# An antibody Fv against a GYD family protein from Devosia

Target sequence: MSKYIMLLNWTDQGIKTIKDSAGRYDAAKASAKQAGITFEAVYMTFGQYDQLIVADAPSDEAIATFILRASALGNVRGTTLKAFDESQYRKITAAV

Starting Fv, with the heavy chain (HC) and light chain (LC) each numbered sequentially: VH: EVQLVQSGAEVKKPGSSVKVSCKASGYNLLLFAVHWVRQAPGQSLEWIGYIDALTSKIDYNQKFKNRATLTVDNPTNTAYMELSSLRSEDTAFYYCVNEPFFIFYWGQGTLVTVSS VL: DIQLTQSPSTLSASVGDRVTITCRASESFDEEKKFFLTWFQQKPGKAPKLLMYAASNLASGVPSRFSGSGSGTEFTLTISSLQPDDFATYYCQQSLKRPFSFGQGTKVEVK

This is the structural model for those sequences.
Amino acid sequence: MSKYIMLLNWTDQGIKTIKDSAGRYDAAKASAKQAGITFEAVYMTFGQYDQLIVADAPSDEAIATFILRASALGNVRGTTLKAFDESQYRKITAAV
Amino acid sequence: EVQLVQSGAEVKKPGSSVKVSCKASGYNLLLFAVHWVRQAPGQSLEWIGYIDALTSKIDYNQKFKNRATLTVDNPTNTAYMELSSLRSEDTAFYYCVNEPFFIFYWGQGTLVTVSS
Amino acid sequence: DIQLTQSPSTLSASVGDRVTITCRASESFDEEKKFFLTWFQQKPGKAPKLLMYAASNLASGVPSRFSGSGSGTEFTLTISSLQPDDFATYYCQQSLKRPFSFGQGTKVEVK
């Protein structure tokens, strides 16, 4: 399992139908779980991004497939970061 | 606009096979899983299995695992369900169902009648 | 395997009635698991139509007189004021565990 951070914006379609956003999130979370992906946290944010989702996924391929499917529905676009938790961060930097 | 169009009704003899097609227009069928579900006349719905062409994942209800075969043809954007060793109990409407994040799209159904 | 049991199997009602249909699961759908429960409407000679997804979210084009609720082992579909278009059979469905399964259906018919 690896950690990922998804930084998302609503598209024009997504914001025009914003009342459906919570239902779309519920469906996305359940669909992700079927692919072995767990949403650890979600935030609606002000500023450069509209949503931030912290996820655990079994592989780069699994999260990439999920992002492409979610984006293809046309309500969100975004950037995804591969993340290292504090324990990994400490281990990596100690080995340099 | 999503449309799933299935092949026409079939009458089959016991012991034979049937292959039902399901074609999508208006979006890429292969981006999401295609499920197959049947409904005997006057009965509830029964899940046969699904195929996810993008991840190469296929899973069957154990009841059908030895008789059902699910395939997809990328160039024609078509899904297929083949059921072998047919018996009278297999008489049912067969549906393809595409499932983009629980927004289920159903085909119109294909009646398969198995009789002597 | 997860069994879904609907009650009642048949319901006679009049236009304007409040209708409640129950779906009971053989396993608990706690918290995030409730989002794997879906409701379909089916009219004679037609394919099922998506009514509600992820337990309580209305599908596109479904009137607001339909609502869903529930958690754990019990889920309900409610029609606040039955309309002529609502005489149909209703199914709950789960996709939490394979094999995916449906309730036996609840037929809502004219009184």

The structures and effects on binding described here are computed rather than measured, and are best read as a prediction model's plausible guesses.

## LC CDR1 and the HC loops

The first mutant carries LC K33Q, which removes a positive charge from a CDR1 position that has no lasting contact with the target. Predicted binding is essentially unchanged. The glutamine finds no stable partner either, so the position probably contributes little. The starting Fv remains the template, meaning the best design so far, on which the next mutant is built.

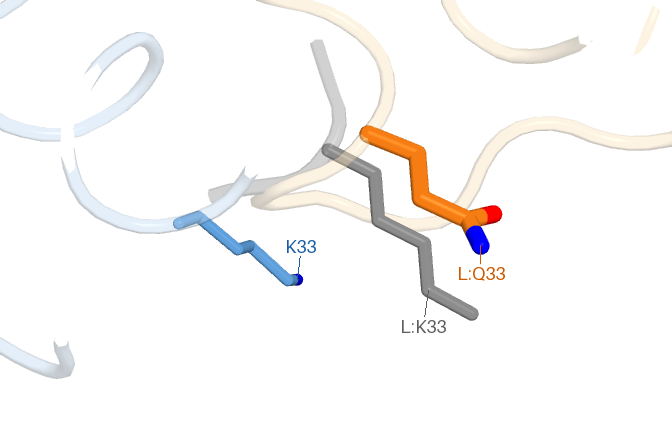
LC K33Q is shown with target K33, with the old side chain in gray, the new one in orange and the target in blue. Here and below, any dashes link polar atoms that lie close in one sampled model; a bond that most other predictions lack is treated as absent in the text.

HC F101L changes a CDR3 phenylalanine that lies against target A28 and S31 on one helix and F66, R69, A70 and L73 on another. The mutation is predicted to weaken binding, and the template keeps F101. Leucine reaches only target A70 and L73. It is hydrophobic too, but apparently too small to span the gap between the helices as the aromatic ring does.

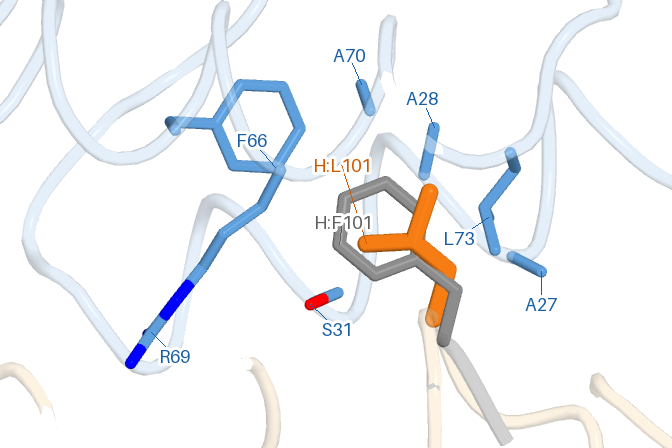
HC F101L is shown among target A27, A28, S31, F66, R69, A70 and L73.

In LC CDR1, E32A cuts back a glutamate that forms a salt bridge with target K29. Binding is expected to weaken, so E32 stays. Alanine has no steady hold on the target, and other contacts shift: LC F36 loses target A30 and K33, and LC Y53 loses target A27, while LC F35 gains target A27 and A30, and HC P100 gains target L73. A side chain that reaches the target from here may help to hold the Fv in position.

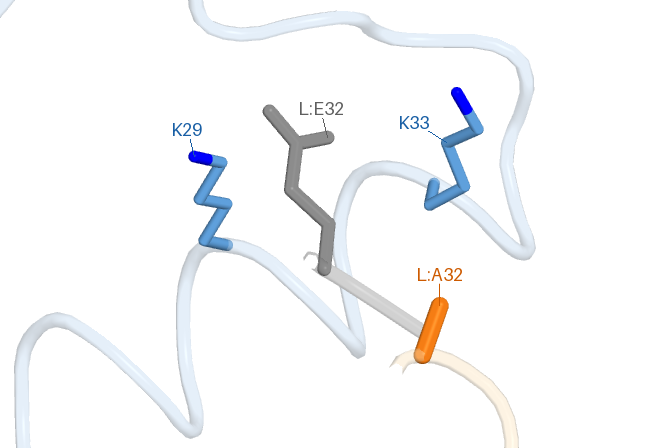
LC E32A appears with target K29 and K33.

HC L31D puts an acid in CDR1, in place of a leucine that rests against target R69 and hydrogen-bonds to it through the backbone. Predicted binding weakens sharply, and the mutation is dropped. The mutant cannot be placed on the target with confidence, so there are no new contacts to explain the result. One possibility is that the site needs nonpolar bulk, and that a nearby arginine does not repay the cost of stripping water from a short, charged side chain.

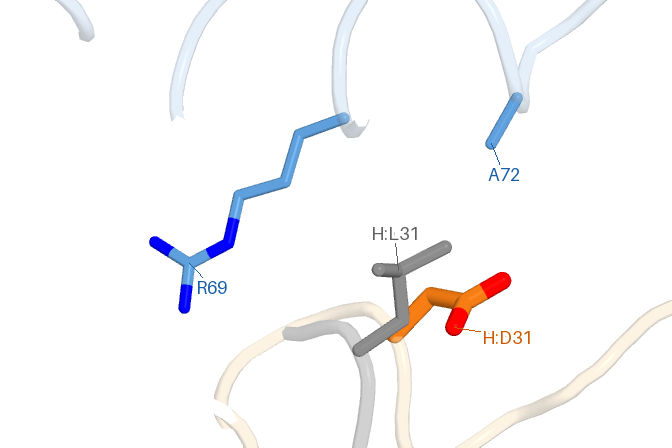
HC L31D is drawn with target R69 and A72.

HC F102L replaces a CDR3 ring that lies along target A27, A30, S31 and Q34. This mutation is predicted to strengthen binding, and the mutant becomes the template. Leucine touches only target A27, and LC F36 loses its contact with target K33, so the contacts alone do not account for the gain. Perhaps the ring is too bulky for this spot and a smaller side chain lets the helix settle more comfortably.

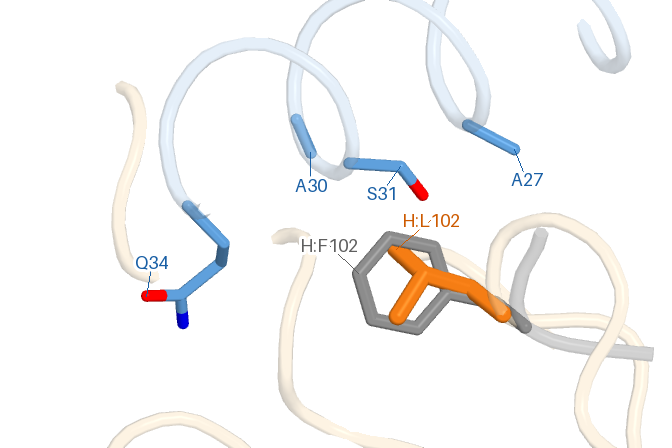
HC F102L is shown beside target A27, A30, S31 and Q34.

LC E32D shortens the CDR1 glutamate, which in the current template pairs with target K33. The prediction shows no real change in binding, and E32 is retained. Aspartate makes the same salt bridge, probably because the long, flexible lysine can adjust to a shorter partner.

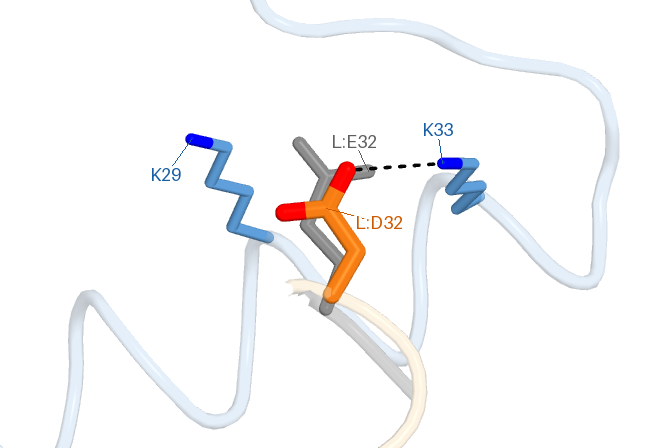
LC E32D is drawn with target K29 and K33.

## The CDR2 loops and HC CDR3

LC N57Y places an aromatic ring in CDR2, where the template's asparagine touches target G23. Modelled binding strengthens, and Y57 joins HC L102 in the template. The tyrosine lies across target A22, G23 and D26 and forms a hydrogen bond with D26. Alanine and glycine leave a shallow patch on the helix, which likely suits a flat ring, while the neighboring aspartate offers a polar partner.

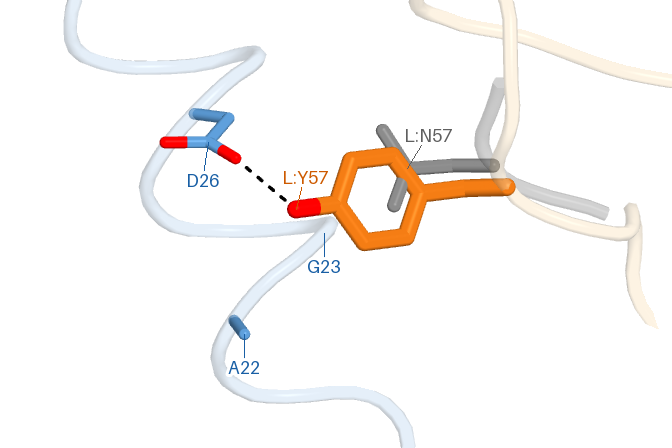
LC N57Y appears with target A22, G23 and D26.

In HC CDR3, P100Q replaces a proline in contact with target L73. The change is predicted to strengthen binding and is carried forward. Glutamine touches the same leucine and adds no new partner, which leaves the cause unclear. Because proline restricts the backbone, removing it may let the loop seat the adjacent HC F101 and L102 more favorably.

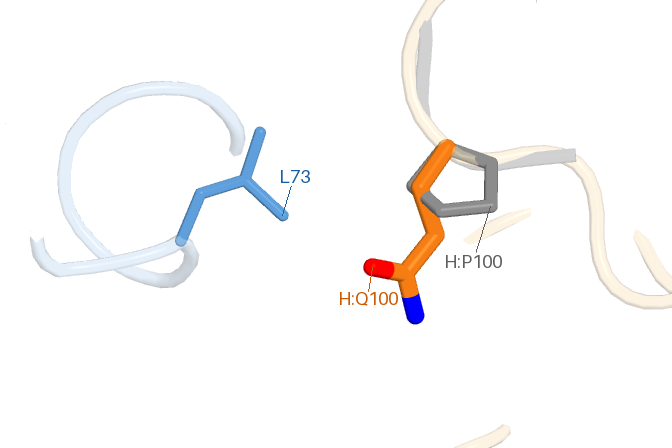
HC P100Q is shown with target L73.

HC L54F enlarges a CDR2 leucine that sits against target T65 and R69. Computed binding stays about level, and the template keeps L54. Phenylalanine still meets target T65 but no longer touches R69, which suggests that the extra bulk finds nothing useful to fill.

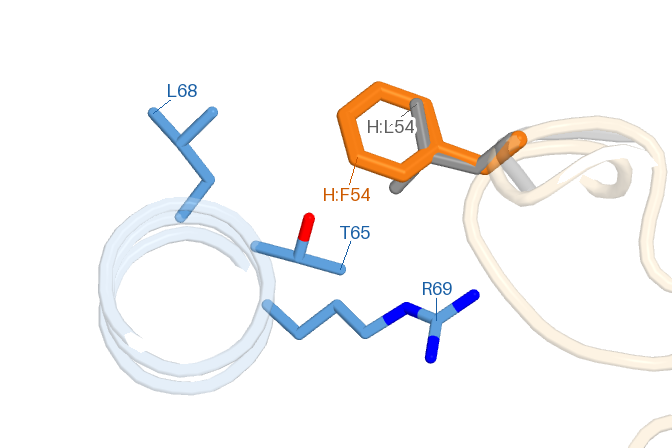
HC L54F is drawn beside target T65, L68 and R69.

LC Y57K puts a positive charge in place of the tyrosine that covers target A22, G23 and D26 and hydrogen-bonds to D26. It is predicted to weaken binding greatly, so Y57 remains. Lysine keeps the contact with target G23 and forms a salt bridge with D26, but loses A22. Nearby, LC Y53 comes away from target G23 and A27, although HC F101 gains target A27 and the LC S95 backbone gains a hydrogen bond to target Q34. The new charge pair seems a poor substitute for aromatic packing at this end of the helix.

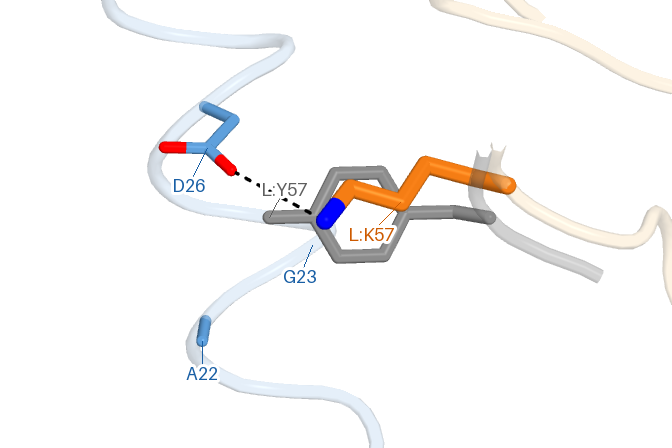
LC Y57K is shown with target A22, G23 and D26.

## The LC loops around target K33 and Q34

LC L96Y alters a CDR3 residue whose backbone hydrogen-bonds to target Q34. Predicted binding is much the same, and the mutation is not adopted. The tyrosine only grazes Q34, and the hydrogen bond is no longer seen. Neither that bond nor the choice between these side chains appears to be decisive.

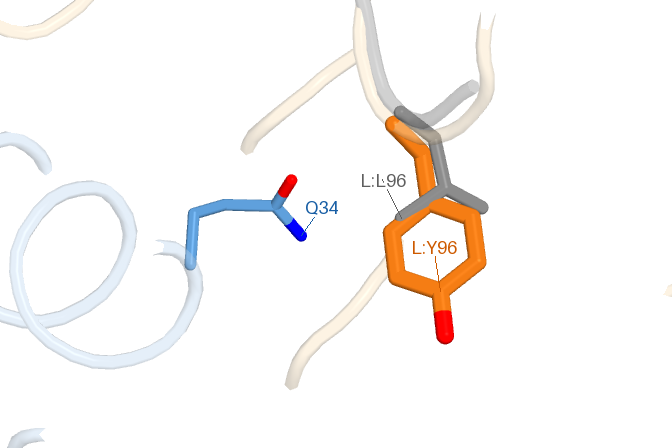
LC L96Y appears with target Q34.

LC F36Y adds a hydroxyl to a CDR1 ring that leans on target A30 and Q34. The mutation is roughly neutral for predicted binding, leaving F36 in the template. Tyrosine preserves the packing and adds hydrogen bonds to target Q34 and the backbone of A30, while LC F35 loses its contact with target A30. The new bonds may only just offset that loss and the bonds to water that the polar groups give up.

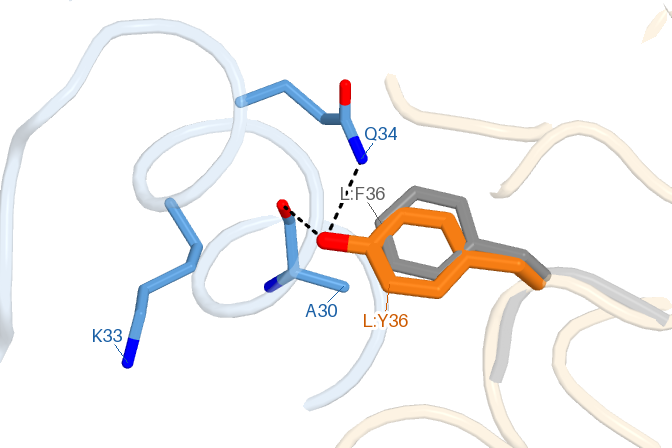
LC F36Y is drawn with target A30, K33 and Q34.

With LC E32W, a large aromatic side chain replaces the glutamate that is salt-bridged to target K33. Binding is expected neither to strengthen nor to weaken appreciably, and the template is unchanged. Tryptophan lies against the same lysine, so packing seems able to stand in for the charge pair.

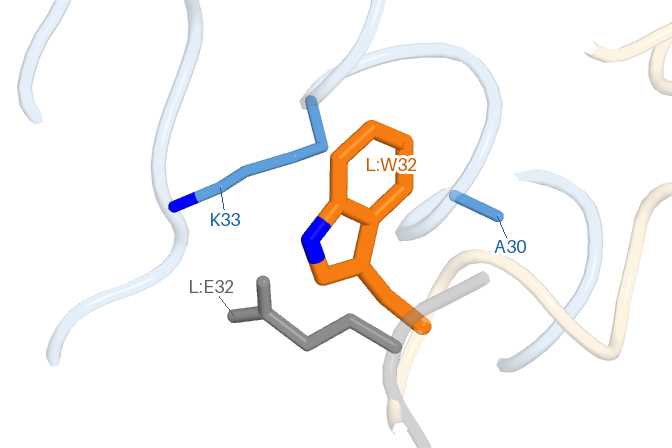
LC E32W is shown beside target A30 and K33.

LC E32I exchanges that glutamate, still paired with target K33, for a branched hydrophobic residue. Modelled binding holds steady, and E32 is kept. Isoleucine settles against target K29, A30 and K33, presumably using the nonpolar stems of the lysines. Of the residues tried here, only alanine fails to engage the target and only alanine weakens predicted binding, so making contact probably matters more than charge.

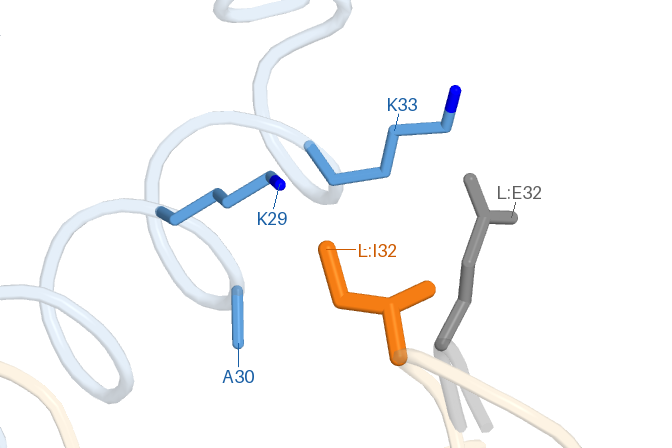
LC E32I appears with target K29, A30 and K33.

## The LC framework and HC CDR1

LC Y53D changes a framework tyrosine, just before CDR2, that rests on target G23 and A27. The prediction is for much weaker binding, and Y53 stays. Aspartate makes no lasting contact with the target, and LC Y57 loses its contact with target A22. The ring at LC position 53 likely both covers the helix and supports the neighboring tyrosine. A negative charge may also be unwelcome near target D20 and D26.

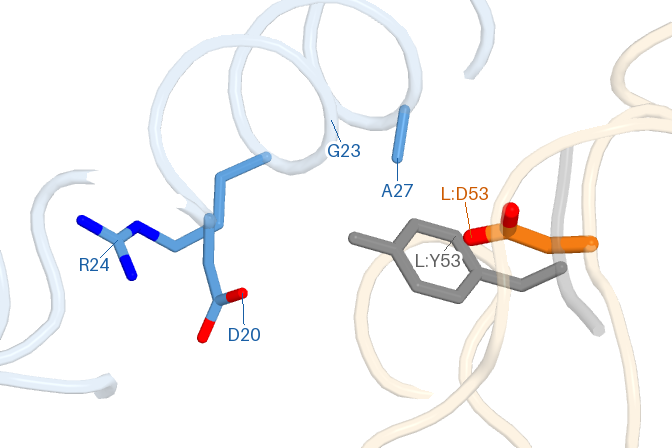
LC Y53D is drawn with target D20, G23, R24 and A27.

HC F32M substitutes a flexible side chain for a CDR1 ring that presses against target R69 and L73. It is predicted to weaken binding, and the template retains F32. Methionine touches the same residues, so no lost partner explains the difference. A rigid, flat ring may fit them more closely and give up less freedom of motion in the complex.

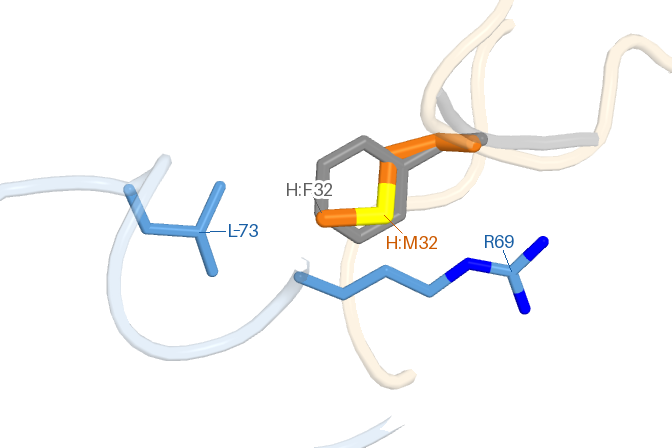
HC F32M is shown with target R69 and L73.

## The interface as a whole

The best design combines HC P100Q, HC F102L and LC N57Y. It is predicted to bind much more strongly than the starting Fv, and its interface is modelled with confidence.

Final Fv: VH: EVQLVQSGAEVKKPGSSVKVSCKASGYNLLLFAVHWVRQAPGQSLEWIGYIDALTSKIDYNQKFKNRATLTVDNPTNTAYMELSSLRSEDTAFYYCVNEQFLIFYWGQGTLVTVSS VL: DIQLTQSPSTLSASVGDRVTITCRASESFDEEKKFFLTWFQQKPGKAPKLLMYAASYLASGVPSRFSGSGSGTEFTLTISSLQPDDFATYYCQQSLKRPFSFGQGTKVEVK

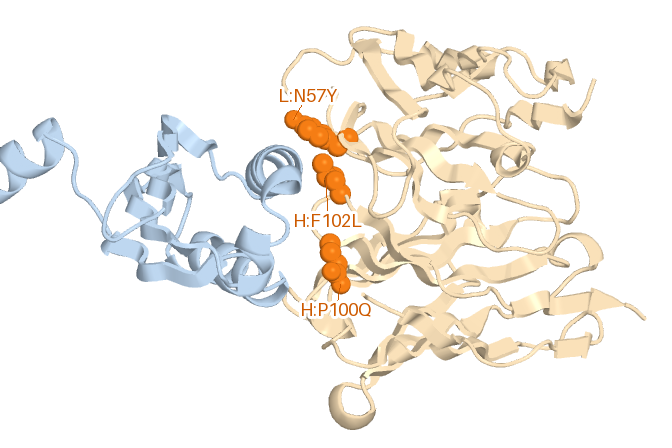
The final complex is shown with the target in pale blue, the Fv in pale orange and the side chains changed by HC P100Q, HC F102L and LC N57Y as orange spheres.

The predictions favor a binder that grips two target helices, one presenting A22 to Q34 and the other T65 to L73. HC F101 bridges them, and HC F32 covers target R69 and L73. At both positions phenylalanine is preferred to the nonaromatic replacement tried. Target R69 is also held by a salt bridge from HC D52, which is never mutated, by packing from HC L54 and by the backbone of HC L31. On either side of HC F101, the predictions favor glutamine over proline at 100 and leucine over phenylalanine at 102, although neither adds a partner.

On the shallow surface around target A22, G23 and A27, the predictions favor tyrosines at LC 53 and 57, with Y57 also hydrogen-bonding to target D26. The other end of that helix, around target K33 and Q34, is more tolerant. LC 32 appears to need a side chain that reaches the target, whether acidic or hydrophobic, while tyrosine at LC 36 or 96 brings no predicted advantage.

The changes to avoid are removing the rings at HC 32, HC 101, LC 53 or LC 57, and trimming LC 32 to alanine. The largest predicted losses all come from putting a charge in place of a leucine or tyrosine that touches the target, at HC 31, LC 53 and LC 57. At these sites the predictions favor bulky, uncharged side chains, even where the target offers an opposite charge nearby.